# Replacements in an antibody Fv modelled against diphthamide biosynthesis protein 3

The target was diphthamide biosynthesis protein 3, a small protein involved in modifying translation elongation factor 2. The site covered several strands and neighbouring loops, some containing cysteines. Structures and effects on binding were all computed with a predictive model, and none was measured.

Target sequence: MENIIDYDVYFDEEFISFYEEVRLSKFHFDKEKQIYKYLCPCGDFFQISLEELEEGENVAKCPSCSLIVLVITE

Starting Fv: VH: EVQLVESGGGLVKPGGSLRLSCAASGFTIEDNMMHWVRQAPGKGLEWVSSITQGRGVIYYADSVKGRFTISRDNSGNSLFLQMNSLRVEDTAVYYCARLEYEFDENDEPRFTFNWGQGTLVTVSS VL: QSVLTQTPSASGTPGQRVTISCSGSRSLLSNDSVYWFQQFPGAAPQLLIYRADKRPSGVPARFSGSKSDTSASLAISGLRSEDEAHYYCAATDISTLRLVFGGGTKVTVL

Predicted complex (target, then binder):
Amino acid sequence: MENIIDYDVYFDEEFISFYEEVRLSKFHFDKEKQIYKYLCPCGDFFQISLEELEEGENVAKCPSCSLIVLVITE
Amino acid sequence: EVQLVESGGGLVKPGGSLRLSCAASGFTIEDNMMHWVRQAPGKGLEWVSSITQGRGVIYYADSVKGRFTISRDNSGNSLFLQMNSLRVEDTAVYYCARLEYEFDENDEPRFTFNWGQGTLVTVSS
Amino acid sequence: QSVLTQTPSASGTPGQRVTISCSGSRSLLSNDSVYWFQQFPGAAPQLLIYRADKRPSGVPARFSGSKSDTSASLAISGLRSEDEAHYYCAATDISTLRLVFGGGTKVTVL
């Protein structure tokens, strides 16, 4: 049996492969839209809204590619 | 003032090795997406390799994969390209380049792309 | 293998408008992560356009960019002799996360 502790093992019923774990302090906050943004390797931005964070969401998604990041709120 | 200064280019025989360096100043290399881009004499720009900000995910062009290794030394604020098994086709000026971004007063992203002066690598018998 | 294709040359007289095209797959051009670089002989490239249509500080408004899902364009209005240079498009392929440059366009001012 393999003992793996990494972010490919999950927060829901499927295996999820995070591109990176990113502290929320590394995100830029868009005050008007209430959205946190962090640069994606594709040149767009991973996004998570303040409302999503307050509801317990911890995954920021890129609107242009399939990459996702885990948001660390500490 | 942002500066990128490449070094380590020179003349080498096919099958040989060179290590290119890029000394960065005016910014923290770990906080930026960094690239190696080359240009053969009289030819266009060709992307070689990148290392992303933060944890440093690495990408290579197919033409160099397995032969070249990008790395960075965050304490020395420097980017490197280790080039092994060099071929005549690797002859080029090699540029170190930086993609920086920041957000303006309207929370719109602004990008800057800085280039070094380049260092010439010549691979010939 | 992702490719950005540019015509190799374009020309105009001072004051004219010159348009340079760059074509590629949807994986290269479906999002806004498209760049244009200007390169003078013997010099490093300089960023001219980012995110398809944005100008960095200091780039004159006569340079403008646009794109569709399979092409990008750079327009130079009011062409000047100092605009004679090579111009390169670039994009990140969203399927491989690799940066790709076009072959370049030499702009000649007649």

Numbering ran sequentially along each chain. Each mutant was built on and compared with the baseline, the best design up to that point.

## 1. Light-chain I94→T

Light-chain I94→T raised predicted affinity and entered the baseline. In CDR-L3, isoleucine had packed against target C42, whereas threonine also reached S64 and C65. A small, polar side chain may have suited this loop better, although light-chain R51 lost its hydrogen bond to the target's G43 backbone.

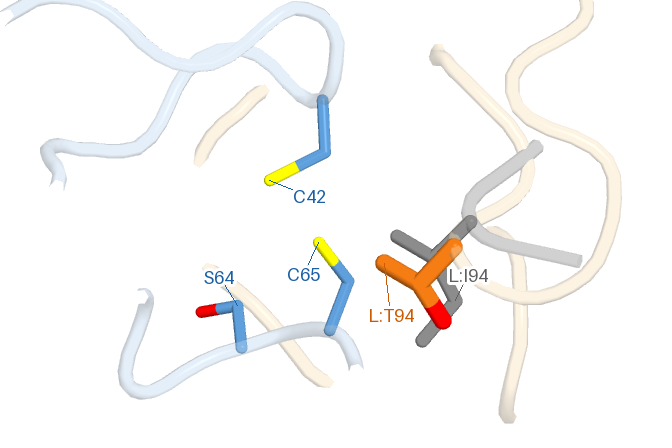
Light-chain I94→T beside target C42, S64 and C65, with the old side chain gray, the new one orange and target residues blue. In every panel, a dashed line is a polar contact in that particular model; the text goes by what most predictions agree on, which may be fewer bonds.

## 2. Heavy-chain G54→Y

Heavy-chain G54→Y was predicted to weaken binding and was not retained. The CDR-H2 glycine had only grazed target E20, while tyrosine lay against K26 and Y38. Light-chain L97 lost contact with target P41, but the contacts did not clearly explain the decline.

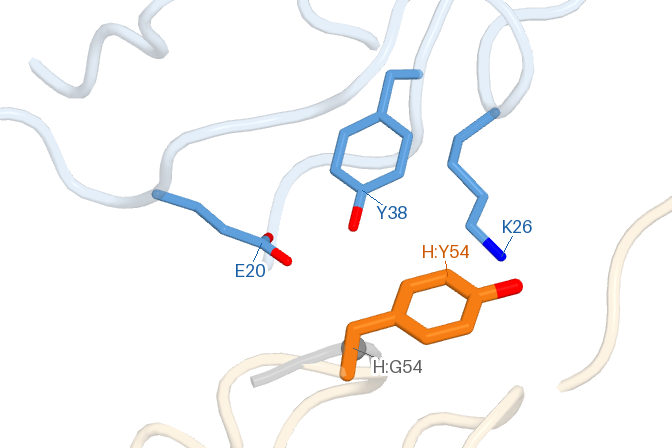
Heavy-chain G54→Y with target E20, K26 and Y38.

## 3. Heavy-chain F103→I

With heavy-chain F103→I, predicted affinity fell sharply, and the baseline stood. The CDR-H3 phenylalanine had spanned target H28, K37 and F45; isoleucine touched only H28. Heavy-chain D107 also lost its hydrogen bond to that histidine. A broad, flat ring apparently bridged this surface where a shorter, branched side chain could not.

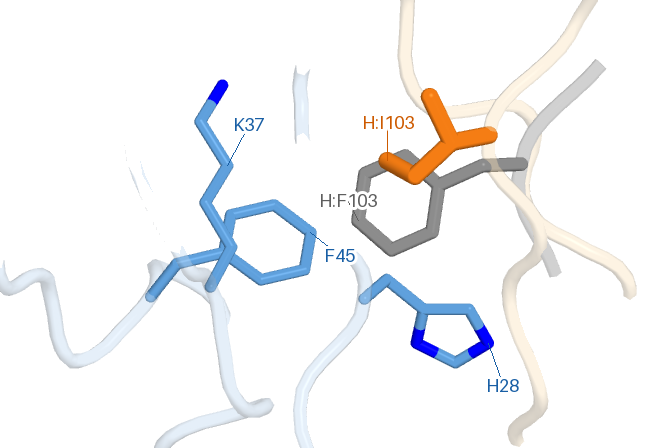
Heavy-chain F103→I with target H28, K37 and F45.

## 4. Heavy-chain F103→L + P109→I

Heavy-chain F103→L + P109→I came out far behind in the prediction and was discarded. Leucine met target H28 and F29 but left K37 and F45. Isoleucine at CDR-H3 position 109 kept proline's contact with F45 and added K37. The result again suggested a need for the ring at 103, though removing proline may also have loosened the loop.

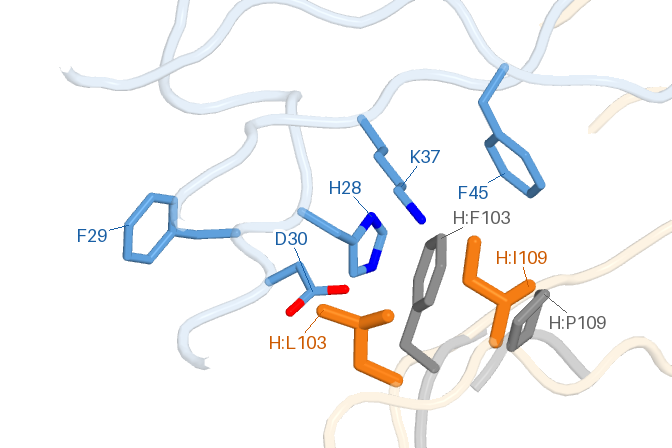
Heavy-chain F103→L + P109→I with target H28, F29, D30, K37 and F45.

## 5. Heavy-chain Y59→S + Y101→Q

By the model, heavy-chain Y59→S + Y101→Q was much less likely to bind, so neither replacement was kept. In CDR-H2, serine lost Y59's faint contacts with target Y19, P41 and L67. In CDR-H3, glutamine still lay against target L39 and F45 but lacked tyrosine's hydrogen bond to the L39 backbone. A polar amide may have suited that hydrophobic patch poorly, though either replacement could have been responsible.

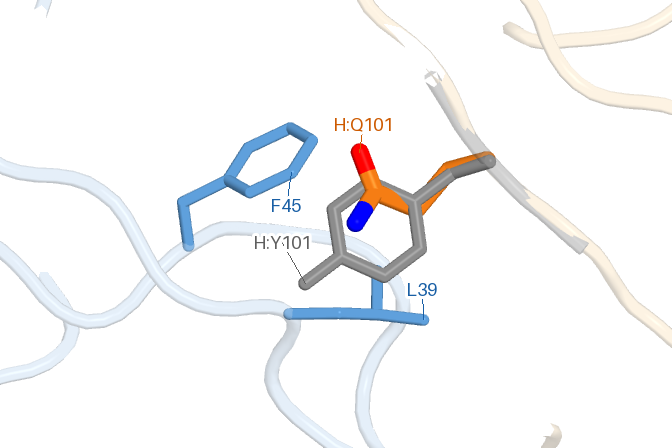
Heavy-chain Y101→Q with target L39 and F45, the old binder superimposed on the new pose.

## 6. Heavy-chain V57→T

Heavy-chain V57→T left predicted affinity essentially unchanged and was not adopted. These similarly shaped residues both packed from CDR-H2 against target Y19, and the hydroxyl brought no evident benefit.

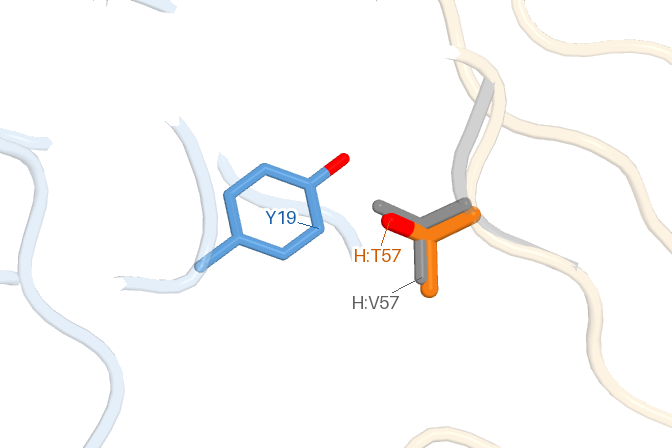
Heavy-chain V57→T with target Y19.

## 7. Light-chain L97→F

Light-chain L97→F came out level in the prediction, and leucine stayed. The CDR-L3 phenylalanine preserved contacts with target P41, C42 and L67 and added C65, while light-chain T94 lost target S64. The gain and loss may have offset each other.

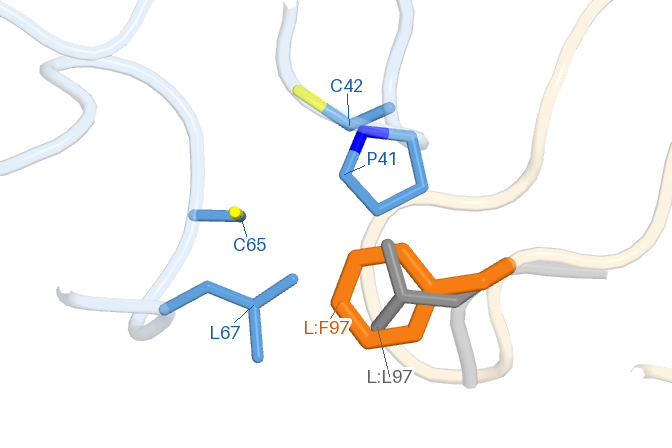
Light-chain L97→F with target P41, C42, C65 and L67.

## 8. Heavy-chain Y101→M + F111→P

Predicted affinity was lower for heavy-chain Y101→M + F111→P, which was set aside. Methionine kept the packing against target L39 and F45 without the backbone hydrogen bond. Proline at CDR-H3 position 111 gave up phenylalanine's contact with F45. Thinner coverage of that target ring was a plausible cause, but the replacements were not separated.

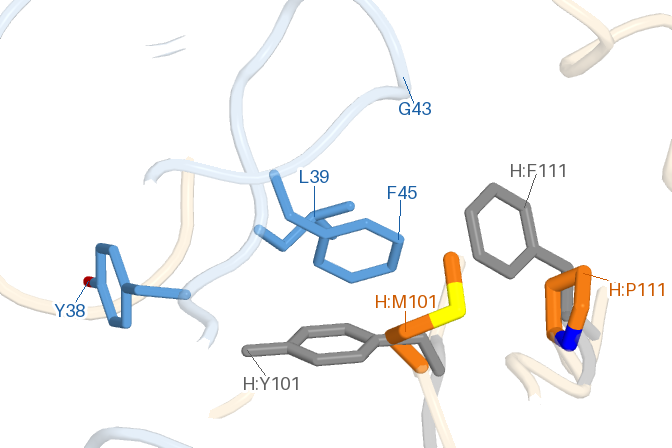
Heavy-chain Y101→M + F111→P with target Y38, L39, G43 and F45.

## 9. Heavy-chain Y59→Q + D107→N

Heavy-chain Y59→Q + D107→N fell behind the baseline in the prediction and was dropped. Glutamine traded weak contacts around target P41 for packing against Y7. In CDR-H3, asparagine removed the like-charge pairing with target D30 and hydrogen-bonded to both H28 and D30, but lost the bond to the K31 backbone. Relieving the apparent repulsion was not enough to improve this pair.

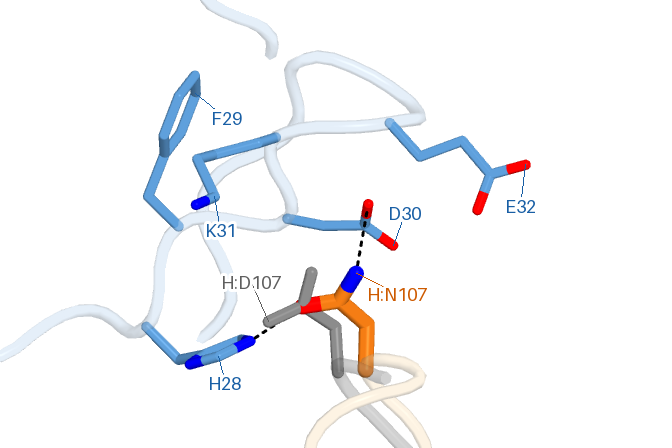
Heavy-chain D107→N with target H28, F29, D30, K31 and E32, the old binder overlaid on the new pose.

## 10. Heavy-chain E102→Y + light-chain T94→Y

Heavy-chain E102→Y + light-chain T94→Y was predicted to weaken binding and went no further. Neither residue at CDR-H3 position 102 made stable target contact. Light-chain Y94 retained target C65 but lost C42 and S64, suggesting a poor fit for a bulky ring, although an indirect effect of the heavy-chain replacement remained possible.

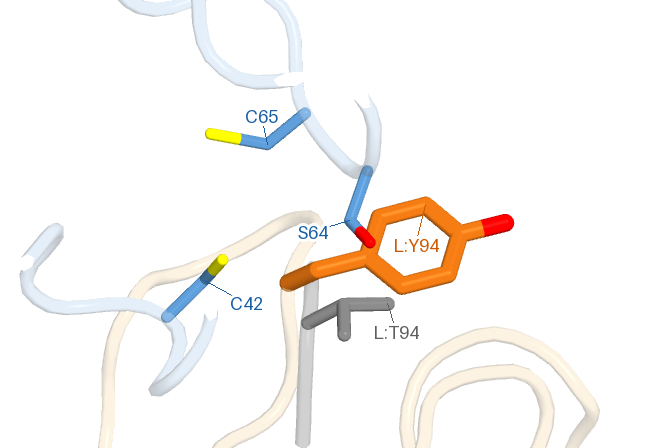
Light-chain T94→Y with target C42, S64 and C65.

## 11. Heavy-chain Y101→M + light-chain T94→L

Heavy-chain Y101→M + light-chain T94→L had much lower predicted affinity, leaving the baseline unchanged. Methionine again packed against target L39 and F45 without the hydrogen bond. Leucine, like the original isoleucine, reached only target C42. This fitted a preference for threonine at light-chain 94, without showing how the penalty was shared.

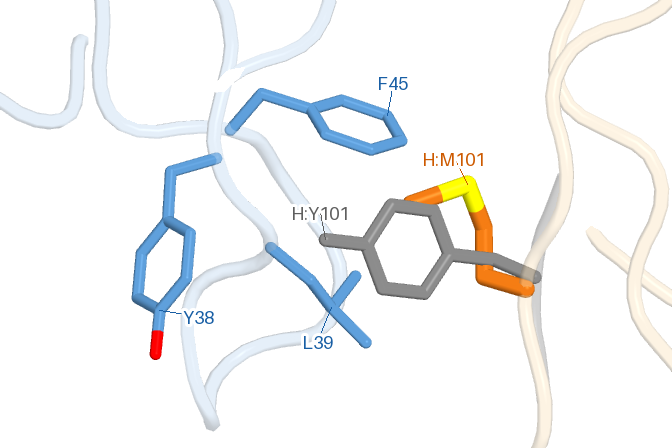
Heavy-chain Y101→M with target Y38, L39 and F45.

## 12. Heavy-chain M33→F + G54→Y

Heavy-chain M33→F + G54→Y came out ahead in the prediction and became the baseline. In CDR-H1, phenylalanine extended methionine's contact with target P41 to L39. Tyrosine again met target K26 and Y38, and heavy-chain Q53 switched its hydrogen bond from the target's L39 backbone to Y38. Since G54→Y alone had been unfavorable, adding F33 made the difference, perhaps by filling the hydrophobic surface more fully. Whether Y54 helped alongside it was unresolved.

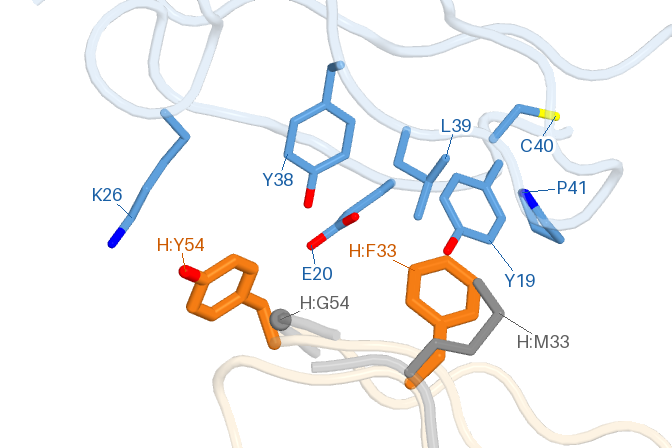
Heavy-chain M33→F + G54→Y with target Y19, E20, K26, Y38, L39, C40 and P41.

## 13. Heavy-chain D107→M

The heavy-chain D107→M mutant was less likely to bind, by the model, and aspartate was retained. Methionine packed against target H28, F29 and D30 but lost the hydrogen bonds to H28 and the K31 backbone. Those bonds appeared to outweigh any repulsion from D30; the asparagine mutant had also lacked the K31 bond.

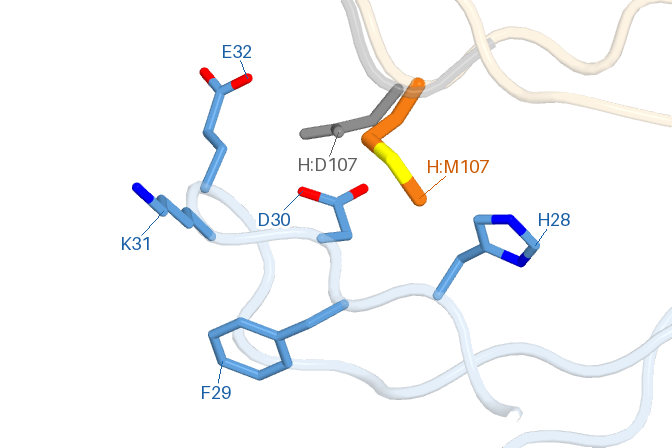
Heavy-chain D107→M with target H28, F29, D30, K31 and E32.

## 14. Heavy-chain T52→M + Y101→V

Heavy-chain T52→M + Y101→V was predicted to strengthen binding, and both replacements were carried forward. In CDR-H2, methionine gave up threonine's hydrogen bond to target Y19 but packed against both Y19 and P41. Valine kept target L39 and F45, and heavy-chain F33 gained target C40. Neither replacement could be credited alone, but tyrosine's hydrogen bond to the L39 backbone was evidently dispensable in this setting.

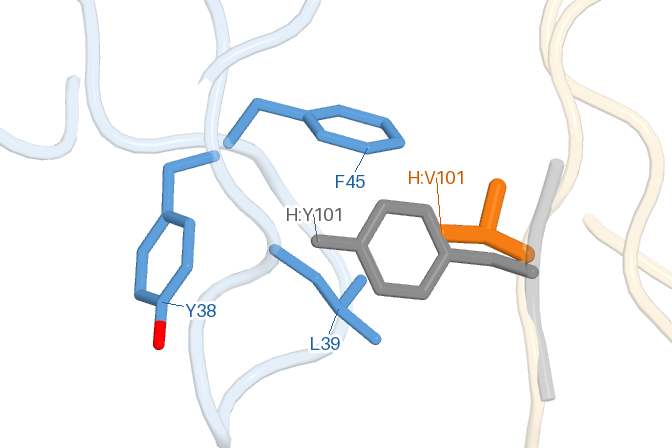
Heavy-chain Y101→V with target Y38, L39 and F45.

## 15. Heavy-chain F33→L + Y59→L

Predicted affinity dropped steeply with heavy-chain F33→L + Y59→L, and the baseline held. F33 had covered target L39, C40 and P41, whereas L33 only brushed P41. Leucine at 59 left target P41 for Y7. Removing both rings from around the target's proline probably undermined the packing, though their separate roles were unknown.

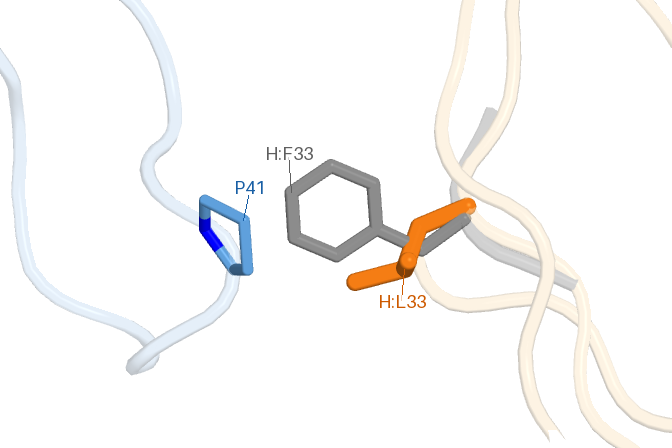
Heavy-chain F33→L with target P41, the old binder superimposed on the new pose.

## 16. Heavy-chain M52→N + F111→M

Heavy-chain M52→N + F111→M lowered predicted affinity and was not retained. Asparagine exchanged packing against target Y19 and P41 for hydrogen bonds to Y19 and E20. Methionine at 111 kept target F45 but lost L39, and heavy-chain F33 lost target L39 and C40. The new polar bonds apparently failed to repay the lost hydrophobic contact.

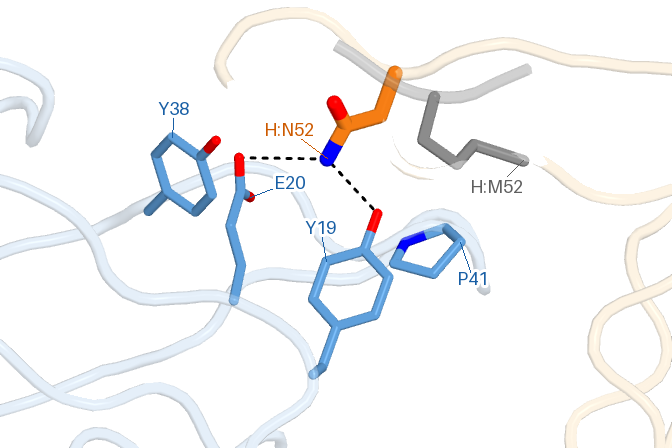
Heavy-chain M52→N with target Y19, E20, Y38 and P41.

## The final design and what the predictions favored

Mutant 14 was the best overall, combining heavy-chain M33→F + T52→M + G54→Y + Y101→V with light-chain I94→T. It came out far ahead of the starting Fv in the prediction, with a confidently modelled interface.

Final Fv: VH: EVQLVESGGGLVKPGGSLRLSCAASGFTIEDNFMHWVRQAPGKGLEWVSSIMQYRGVIYYADSVKGRFTISRDNSGNSLFLQMNSLRVEDTAVYYCARLEVEFDENDEPRFTFNWGQGTLVTVSS VL: QSVLTQTPSASGTPGQRVTISCSGSRSLLSNDSVYWFQQFPGAAPQLLIYRADKRPSGVPARFSGSKSDTSASLAISGLRSEDEAHYYCAATDTSTLRLVFGGGTKVTVL

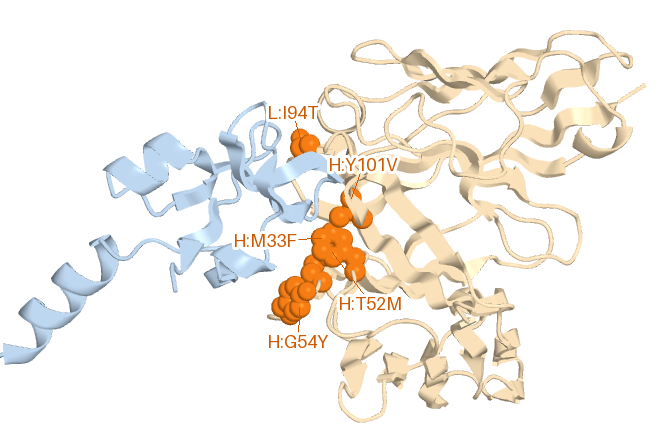
The final complex, with the target pale blue, the binder pale orange and side chains differing from the start shown as orange spheres.

The predictions favored hydrophobic coverage of target Y19, L39, P41 and F45. Heavy-chain F103 had the clearest support as an aromatic anchor. The best design also placed rings at heavy-chain 33, 59 and 111 and nonpolar side chains at 52, 101 and 109, though the evidence there came from paired replacements. Heavy-chain Y54 was favorable only in company with F33.

Around this core, the model favored hydrogen-bonding aspartate at heavy-chain 107, facing target H28 and K31, and small, polar threonine at light-chain 94, facing target S64 and C65. Heavy-chain R55 and light-chain S33 bonded to the target backbone but were never varied. Heavy-chain 57 and light-chain 97 tolerated conservative replacements.

The predictions argued against removing the rings around target P41 and F45 at heavy-chain 33, 59, 103 and 111, enlarging light-chain 94, or sacrificing the hydrogen bonds of heavy-chain D107 simply to avoid a nearby like charge.